The target is a MoaD/ThiS family protein from a Chloroflexota bacterium.

Target sequence: MTIVPVHVRMFTTLVALSKTKQPSFDVEWREGMTVADIVAAEGFSEQDAEAIAAIVNSEQSESDRTLHDGDEVEFIVNLQGGAGVDSPVENPARRVDTPSGGP

Starting nanobody, numbered sequentially along the chain: QVQLVESGGGLAKPGGSLRLSCVATGTISSENLKGWYRQAPGKDRELVAEIDSGRPTFYADSVKGRFTISRDDAKNAVYLQMSDLKSEDTAVYYCNIRDILRVGGRYTTQDYWGQGTRVTVSS

Modelled complex:
């Protein structure tokens, strides 16, 4: 029986802080593996790890979530407050994702 | 319902150029990641390039210096300018958008894929 690796993705801002330095990569799955195991393996500082949200198979998950082979795990920066992303009460004319796509 | 429409693929000679385009229909949140993947026959799909909504870009080593990714958020579009094309660039190229949403106070993602556009580089 072939074990399917866990696929990890990170938004680019986290890539620079990670040990692997890749926006996506596979991790060999083992029974009992959790989200926290991957965070620790990537060497995020405790301060940075507190700001990371984990999304497993498109649903936000806790760090102690047990993973299965073939799971897809994504790490994003956990945004607090509404000013930096789409906020339901933010003025609709103001958008944080409108900076140009160039440098 | 978001749908991705890819264009710009085709036949090129070694050293040539192509520009891939991908335009999304529907609403994309302010926090998203857009990218291009490719899959050659008999090989696994690989990441070619991606660009964050905040601007940093990533390129696979095999395309650095030859390919440039860009995005136009007003048009919900992502582009891949391919230059100095090589035969190993022959593949089906897929547009990907990963959108980050908050639903009921929790993060969720939506992953959108185009149907692919074929690039063939041959002499």
């Amino acid at each position: 029986m072939t074990i399917v690796p866990v696929h990890v993705r990170m938004f680019t801002t986290l890539v620079a802080l990670s040990k692997t330095k890749q926006p996506s990569f596979d991790v060999e799955w083992r029974e009992g593996m959790t989200v926290a195991d991957i965070v620790a393996a990537e060497g995020f500082s405790e301060q940075d790890a507190e700001a990371i949200a984990a999304i497993v198979n498109s649903e936000q998950s806790e760090s102690d979530r047990t993973l299965h082979d073939g799971d897809e795990v994504e790490f994003i920066v956990n945004l607090q407050g509404g000013a930096g992303v789409d906020s339901p009460v933010e003025n609709p004319a103001r958008r944080v994702d409108t900076p140009s796509g160039g440098p | 319902q978001v749908q991705l429409v890819e264009s710009g693929g085709g036949l090129a000679k070694p050293g040539g150029s192509l520009r891939l385009s991908c335009v999304a229909t529907g609403t994309i949140s302010s926090e998203n990641l857009k990218g291009w993947y490719r899959q050659a026959p008999g090989k696994d799909r690989e990441l070619v390039a991606e660009i964050d909504s905040g601007r940093p870009t990533f390129y696979a080593d095999s395309v650095k210096g030859r390919f440039t990714i860009s995005r136009d958020d007003a048009k919900n579009a992502v582009y891949l300018q391919m230059s100095d094309l090589k035969s190993e660039d022959t593949a089906v190229y897929y547009c990907n958008i990963r959108d980050i949403l908050r639903v009921g106070g929790r993060y969720t993602t939506q992953d959108y894929w185009g149907q692919g556009t074929r690039v063939t580089v041959s002499s």

All structures and binding changes described here are computed predictions, not laboratory observations.

What is the effect of R55G, F58Y and V103G on the starting design's binding to the target?

Prediction: Neutral. In the binder's CDR2, Tyr58 keeps the phenylalanine's contact with target Pro23 and hydrogen-bonds to target Gln22 instead of resting against it. Binder Thr108, meanwhile, loses its bond to the target's Ser58 backbone. Binder positions 55 and 103 make no lasting contact before or after. The starting sequence remains the working design.

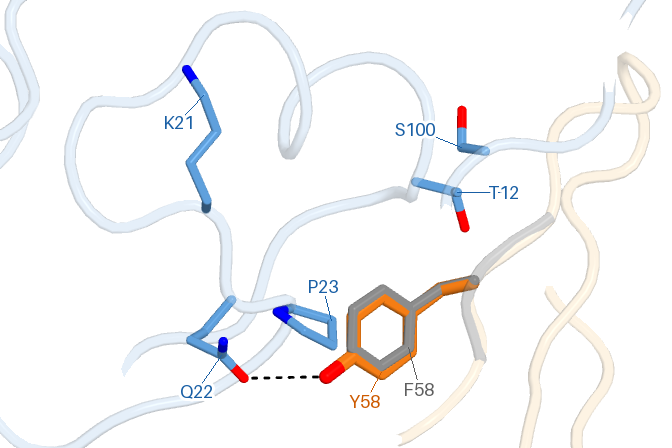
F58Y is shown with the old side chain in gray, the new one in orange, and target residues including Gln22 and Pro23 in blue. Throughout, dashed lines are the polar contacts of just the one model drawn; the text counts only contacts that most of the models share.

Compared with the working design, does the candidate with E31D, P56K and R106K have improved binding?

Prediction: No, binding is on a par. Asp31 in CDR1 reaches target Leu79, but the new lysines only graze target Thr12 and Gln60, where the binder's Pro56 and Arg106 sit snugly. The binder shifts and loses hydrogen bonds to target Arg9, Ser58 and Gln60, at no clear net cost. The edits are set aside.

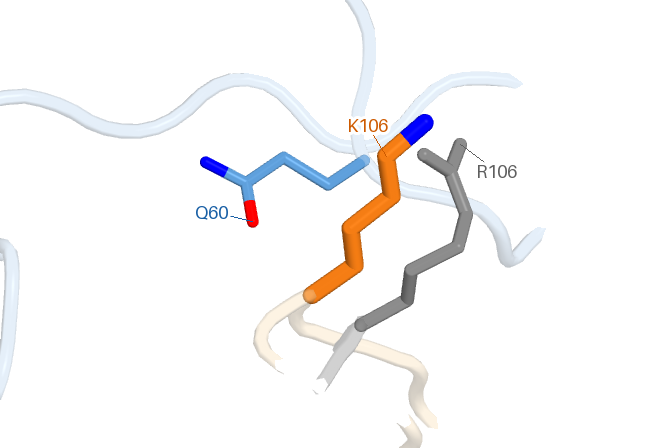
R106K is overlaid beside target Gln60.

How do S29H, R55I and D111E change affinity for the target?

Prediction: They probably leave it unchanged. Glu111 in CDR3 preserves the aspartate's salt bridge to target Arg9, suggesting that either acid serves. Binder His29 only brushes target Asp86, and binder Ile55 finds no partner. The shifted pose adds a contact with target Thr12 and drops a hydrogen bond to target Arg9. Nothing is carried forward.

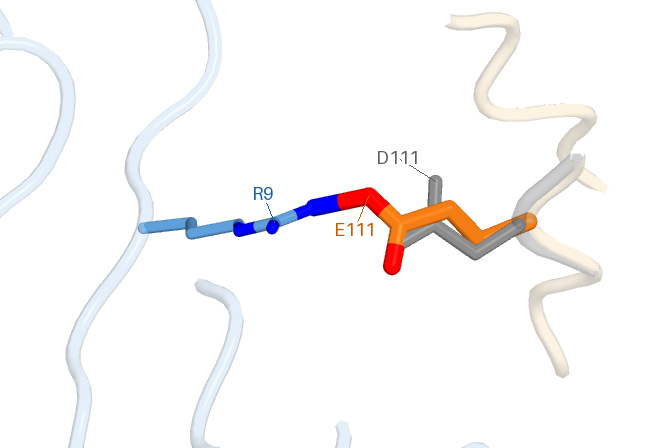
D111E is overlaid beside target Arg9.

Judge the candidate with I28T, T108S and D111W: does binding to the target drop?

Prediction: Yes, it drops. No reliable bound arrangement emerges, so the new contacts are unknown. A bulky, uncharged tryptophan cannot replace the salt bridge from binder Asp111 to target Arg9, which is a plausible cause, though the other edits may contribute. The working design stands.

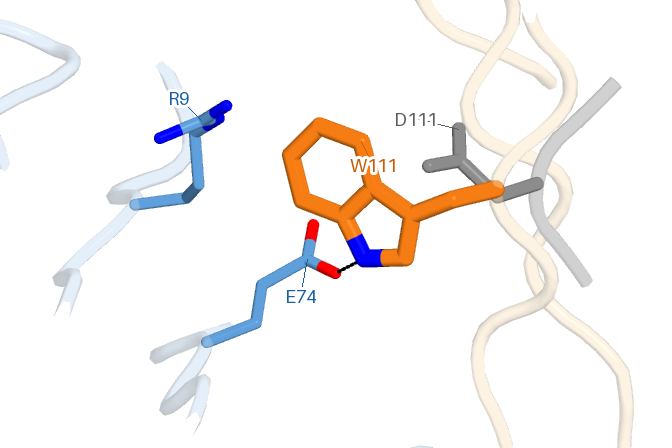
D111W is shown with target Arg9 and Glu74.

Do D52E, S53D and P56K make this nanobody a weaker binder?

Prediction: No, binding is about the same. In CDR2, Glu52 retains the aspartate's hydrogen bond to the target's Thr12 backbone, while its packing moves to target Phe11. Binder Lys56 gives up the proline's contact with target Thr12, and binder position 53 stays unengaged. The loop seems to absorb these edits with a shift in pose, and none is kept.

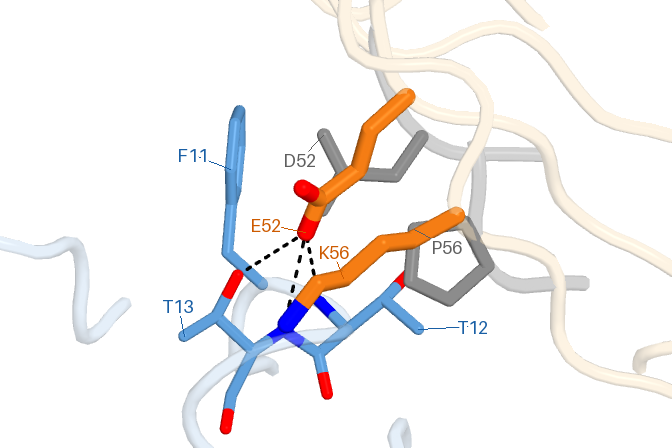
D52E and P56K are shown with target Phe11, Thr12 and Thr13.

If the candidate with S30M and T109V were made, would it lose grip on the target?

Prediction: No, its grip would stay much the same. Valine is shaped like threonine, and at CDR3 position 109 it still lies against target Ile55 and pairs its backbone with target Ser58. Neither contact needs a hydroxyl. Binder Thr108 loses its own bond to that serine, and binder Met30 has no stable partner. The working design is unchanged.

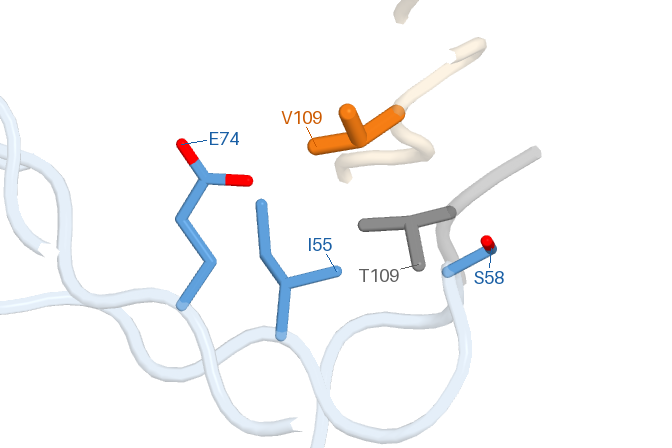
T109V is shown with target Ile55, Ser58 and Glu74.

What is the effect of S30A, E31D and R98Q on binding?

Prediction: Negative. This candidate cannot be placed on the target with confidence. In the working design, Arg98 in CDR3 forms a salt bridge with target Glu74, which neutral glutamine cannot do. Since E31D also appears in an earlier neutral candidate, R98Q is the likeliest cause, although it is not tested alone. The edits are discarded.

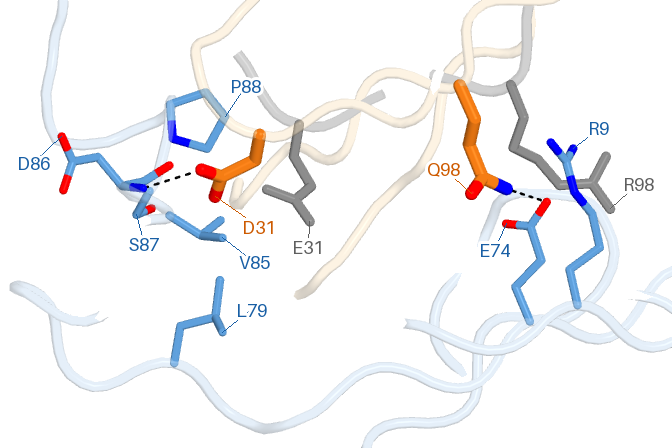
R98Q and E31D are shown with target residues including Arg9, Glu74 and Leu79.

Compared with the working design, does the E31M candidate have improved binding?

Prediction: Yes, binding improves. Glu31 in CDR1 hardly reaches target Phe11, whereas methionine settles against target Phe11, Ile76 and Leu79. A flexible, nonpolar side chain probably suits this hydrophobic patch better than a charge that is costly to bury. Binder Asp52 also gains hydrogen bonds to target Thr13. As the only edit, E31M earns the credit and enters the working design.

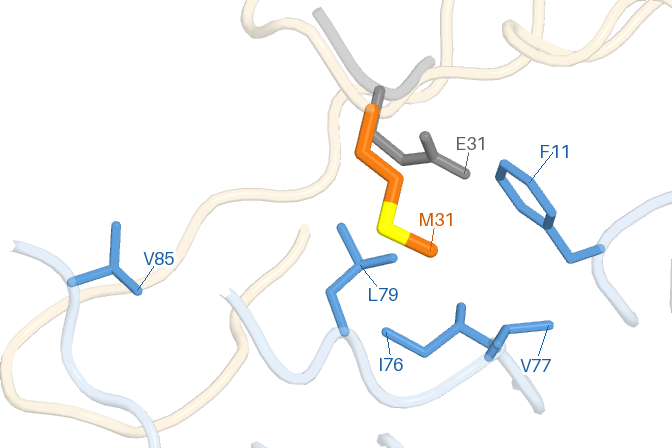
E31M is shown with target residues including Phe11, Ile76 and Leu79.

How do R102Y, V103F and T108H change affinity for the target?

Prediction: They probably raise it. In CDR3, Tyr102 lies against target Gln80, replacing an arginine with only glancing contacts. Binder His108 trades a hydrogen bond to target Ser58 for packing on target Glu59, while binder Phe103 has no steady partner. As the pose shifts, binder Arg106 gains a salt bridge to target Glu59 and binder Tyr107 engages target Gln80, so the benefit may come from reseating the loop. All three edits are kept.

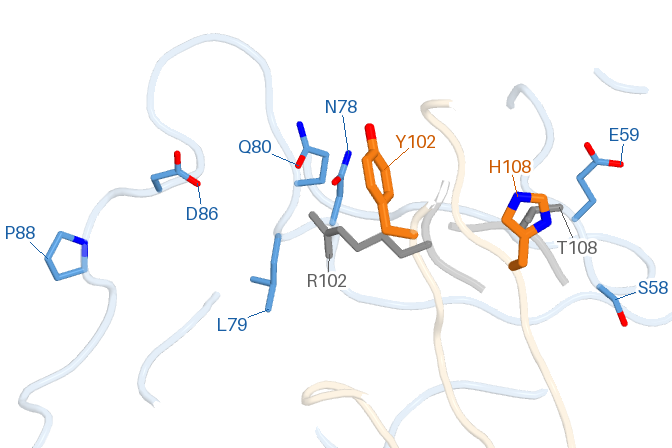
R102Y and T108H are shown with target residues including Ser58, Glu59 and Gln80.

Judge the candidate with P56V and F58W: does binding drop?

Prediction: No, it climbs. In CDR2, Val56 covers target Thr12 and Thr13, where proline meets only the first, and Trp58 keeps an aromatic ring against target Pro23. The pose adjusts, letting binder Glu50 and Asp52 hydrogen-bond to those threonines, though binder Ile100 leaves target Phe11. A closer CDR2 fit may explain the gain, but the edits' shares cannot be separated. Both join the working design.

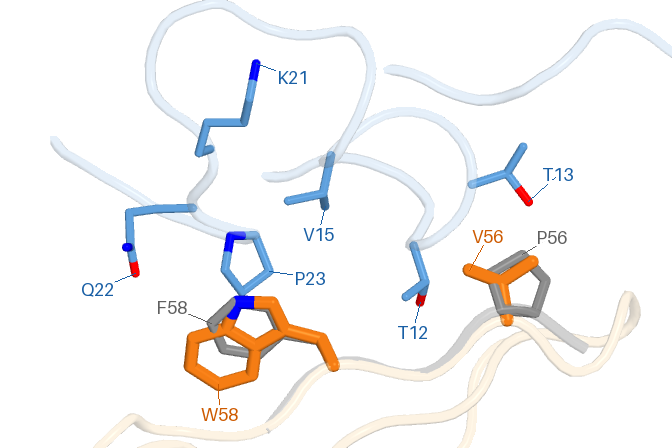
F58W and P56V are overlaid near target residues including Thr12, Thr13 and Pro23.

Do N32A, Y102H and D111A make this nanobody a weaker binder?

Prediction: Yes, weaker. Binder Ala111 forfeits the salt bridge to target Arg9, binder His102 loses the tyrosine's contact with target Gln80, and binder Ala32 no longer skims target Phe11. Binder Met31 also slips off that phenylalanine. The result again points to a need for an acid at 111, though several losses coincide. The working design stays as it is.

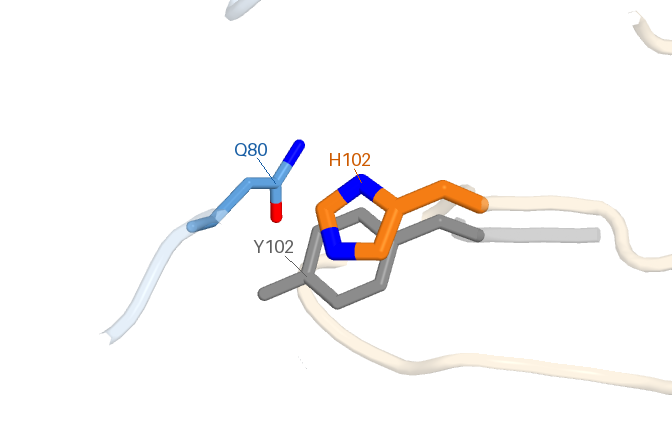
Y102H is overlaid beside target Gln80.

If the candidate with I51A, G105S and Y107H were made, would it lose grip on the target?

Prediction: Yes, its grip would loosen greatly. Tyr107 in CDR3 nestles among target Ala53, Ile55, Gln60, Ile76, Asn78 and Gln80. Histidine keeps the bonds to target Gln60 and Asn78, but loses the packing on target Ala53 and Gln80 and the bonds to the target's Leu79 and Gln80 backbone. The salt bridge to target Glu59 also goes. Binder positions 51 and 105 have little target contact to lose, so the shorter ring is the main suspect, though I51A could disturb the nanobody's own packing. None is adopted.

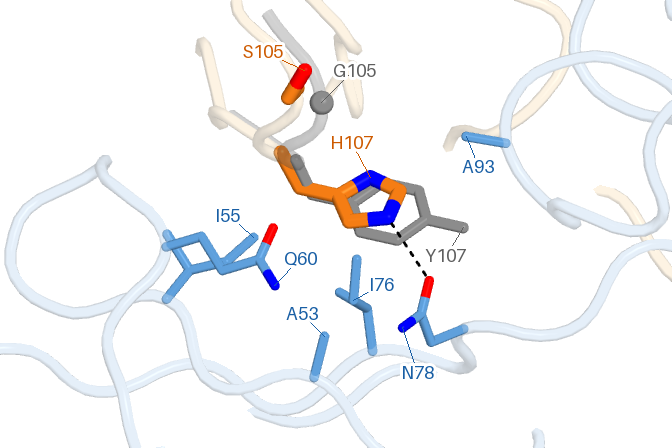
Y107H and G105S are overlaid near target residues including Ala53, Ile55, Gln60, Ile76 and Asn78.

What is the effect of E50K, S53I and R106G on binding?

Prediction: Negative, and strongly so. With no dependable pose, only the old contacts offer clues. E50K reverses the charge of a CDR2 residue that hydrogen-bonds to target Thr12, and R106G removes the CDR3 side chain that pairs with target Glu59. Either could be costly, as could added bulk at binder position 53 near target Phe11. The working design is retained.

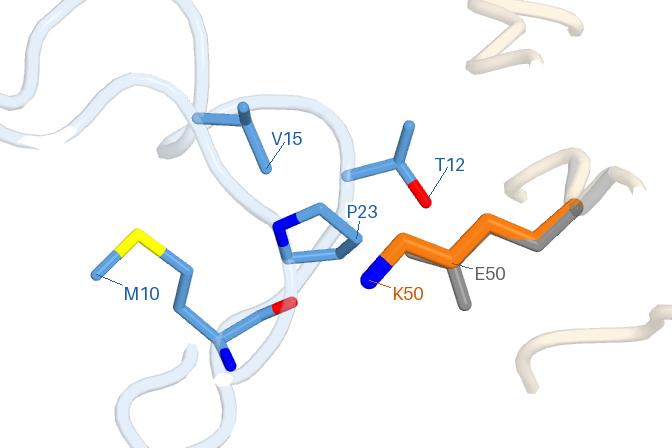
E50K is laid onto the earlier pose near target Met10, Thr12, Val15 and Pro23.

Compared with the working design, does the candidate with Y102L, F103V and H108T have improved binding?

Prediction: No, binding declines. Binder Leu102 still touches target Gln80, and binder position 103 remains free. The restored Thr108 in CDR3 regains its bond to the target's Ser58 backbone, but target Glu59 loses both the histidine's packing and its salt bridge with binder Arg106. This mirrors the earlier gain at these positions and suggests that engaging the glutamate matters. The edits are dropped.

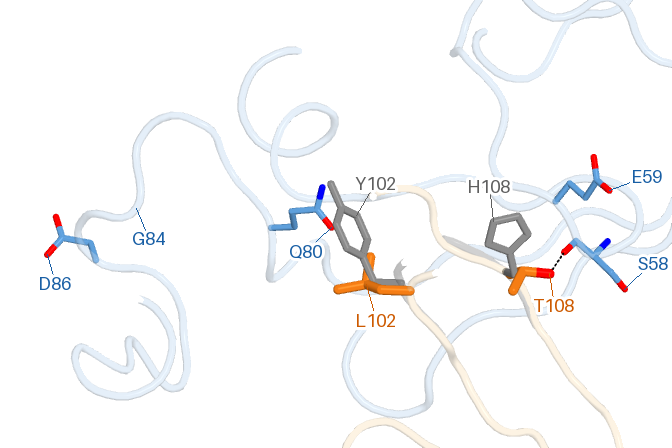
Y102L and H108T are shown with target residues including Ser58, Glu59 and Gln80.

How do R106K, T109R and D111E change affinity for the target?

Prediction: They probably raise it. Arg109 in CDR3 keeps the threonine's packing on target Ile55 and backbone pairing with target Ser58. It adds salt bridges to target Glu72 and Glu74 and a hydrogen bond to the target's Asn57 backbone. Binder Lys106 and Glu111 preserve the bridges to target Glu59 and Arg9. The arginine's reach is the likeliest source of the gain, though no candidate isolates it. The new pairs apparently outweigh a lost bond to target Thr12 and two like-charge approaches, binder Arg109 near target Arg9 and binder Glu111 near target Glu72. All three edits are carried forward.

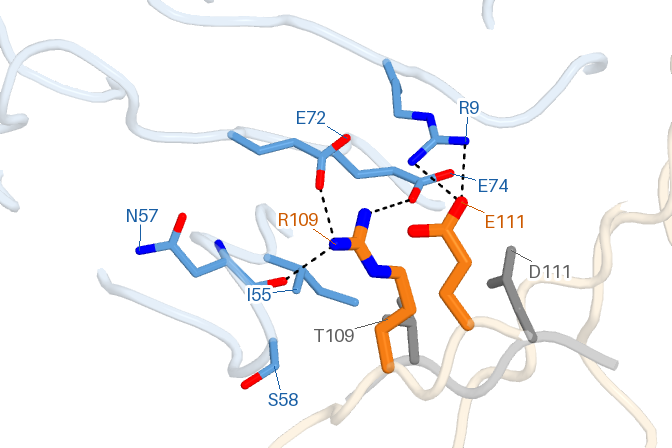
T109R and D111E are shown with target Arg9, Ile55, Asn57, Ser58, Glu72 and Glu74.

Judge the candidate with L33V and D99E: does binding drop?

Prediction: Yes, it drops. Val33 in CDR1 meets target Phe11 as leucine does, and CDR3 position 99 has no lasting target contact with either acid. Binder Asp52 loses touch with target Phe11, while binder Glu50 gains contact with target Pro23. These small differences do not clearly explain the decline. Neither edit is kept.

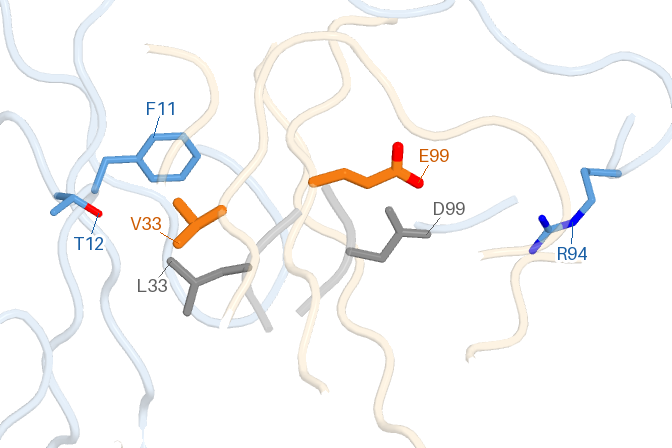
L33V and D99E are shown with target Phe11, Thr12 and Arg94.

Do F103V, Y107R and R109T make this nanobody a weaker binder?

Prediction: Yes, far weaker. Arg107 in CDR3 still bonds to target Gln60 and Asn78, but abandons the tyrosine's packing on target Ala53, Ile55 and Ile76, a nonpolar surface presumably ill suited to a charge. Binder Thr109 gives up the salt bridges to target Glu72 and Glu74, while binder position 103 loses only a faint contact. The edits at 107 and 109 probably both contribute, and the working design stands.

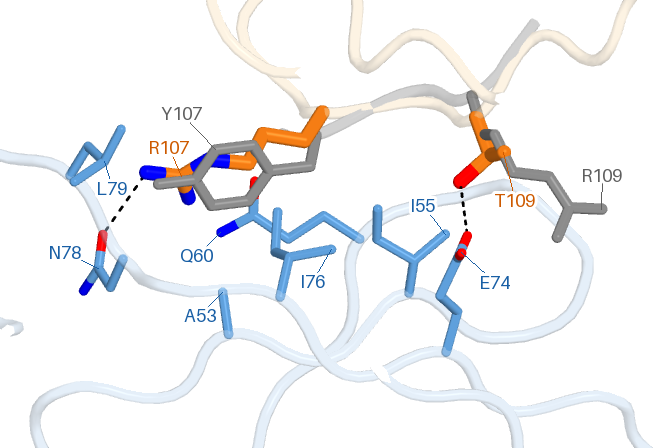
Y107R and R109T are overlaid near target residues including Ala53, Ile55, Gln60, Glu74 and Ile76.

The best design overall carries E31M, P56V, F58W, R102Y, V103F, R106K, T108H, T109R and D111E, and is predicted to bind far better than the start.

Its sequence: QVQLVESGGGLAKPGGSLRLSCVATGTISSMNLKGWYRQAPGKDRELVAEIDSGRVTWYADSVKGRFTISRDDAKNAVYLQMSDLKSEDTAVYYCNIRDILYFGGKYHRQEYWGQGTRVTVSS

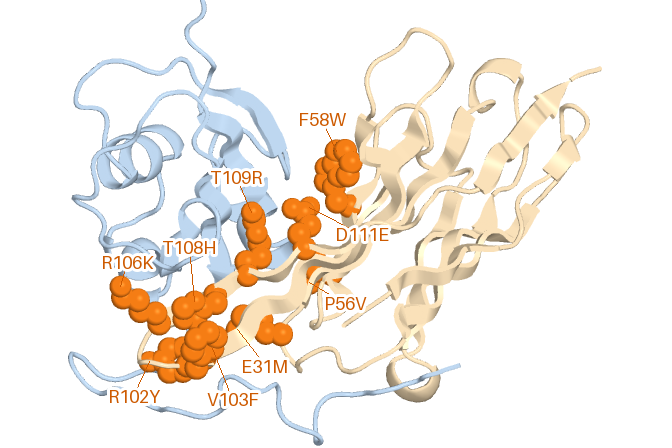
The whole final complex is shown with the target in pale blue, the binder in pale orange, and side chains that differ from the start as orange spheres.

Against this target, the predictions favor a CDR3 anchored by Tyr107, whose ring covers target Ala53, Ile55 and Ile76 while its hydroxyl reaches the target loop from Asn78 to Gln80. Around it they favor matched charges: lysine or arginine at binder position 106 for target Glu59, arginines at 98 and 109 for the target's Glu72 and Glu74 patch, and either acid at 111 for target Arg9. Binder Tyr102 and His108, facing target Gln80 and Glu59, are favored as part of a group of edits.

In the other loops, the predictions favor a flexible hydrophobic residue, methionine, at binder position 31 for target Phe11 and Leu79, the only preference established by a lone edit. They also support keeping binder Leu33, an acid at 52 and valine at 56 beside target Phe11 to Thr13, with an aromatic ring at 58 against target Pro23. They argue against shortening or charging the side chain at 107, removing the charges at 98, 106 or 111, and reversing the charge at 50, although each of these warnings comes from edits made in combination.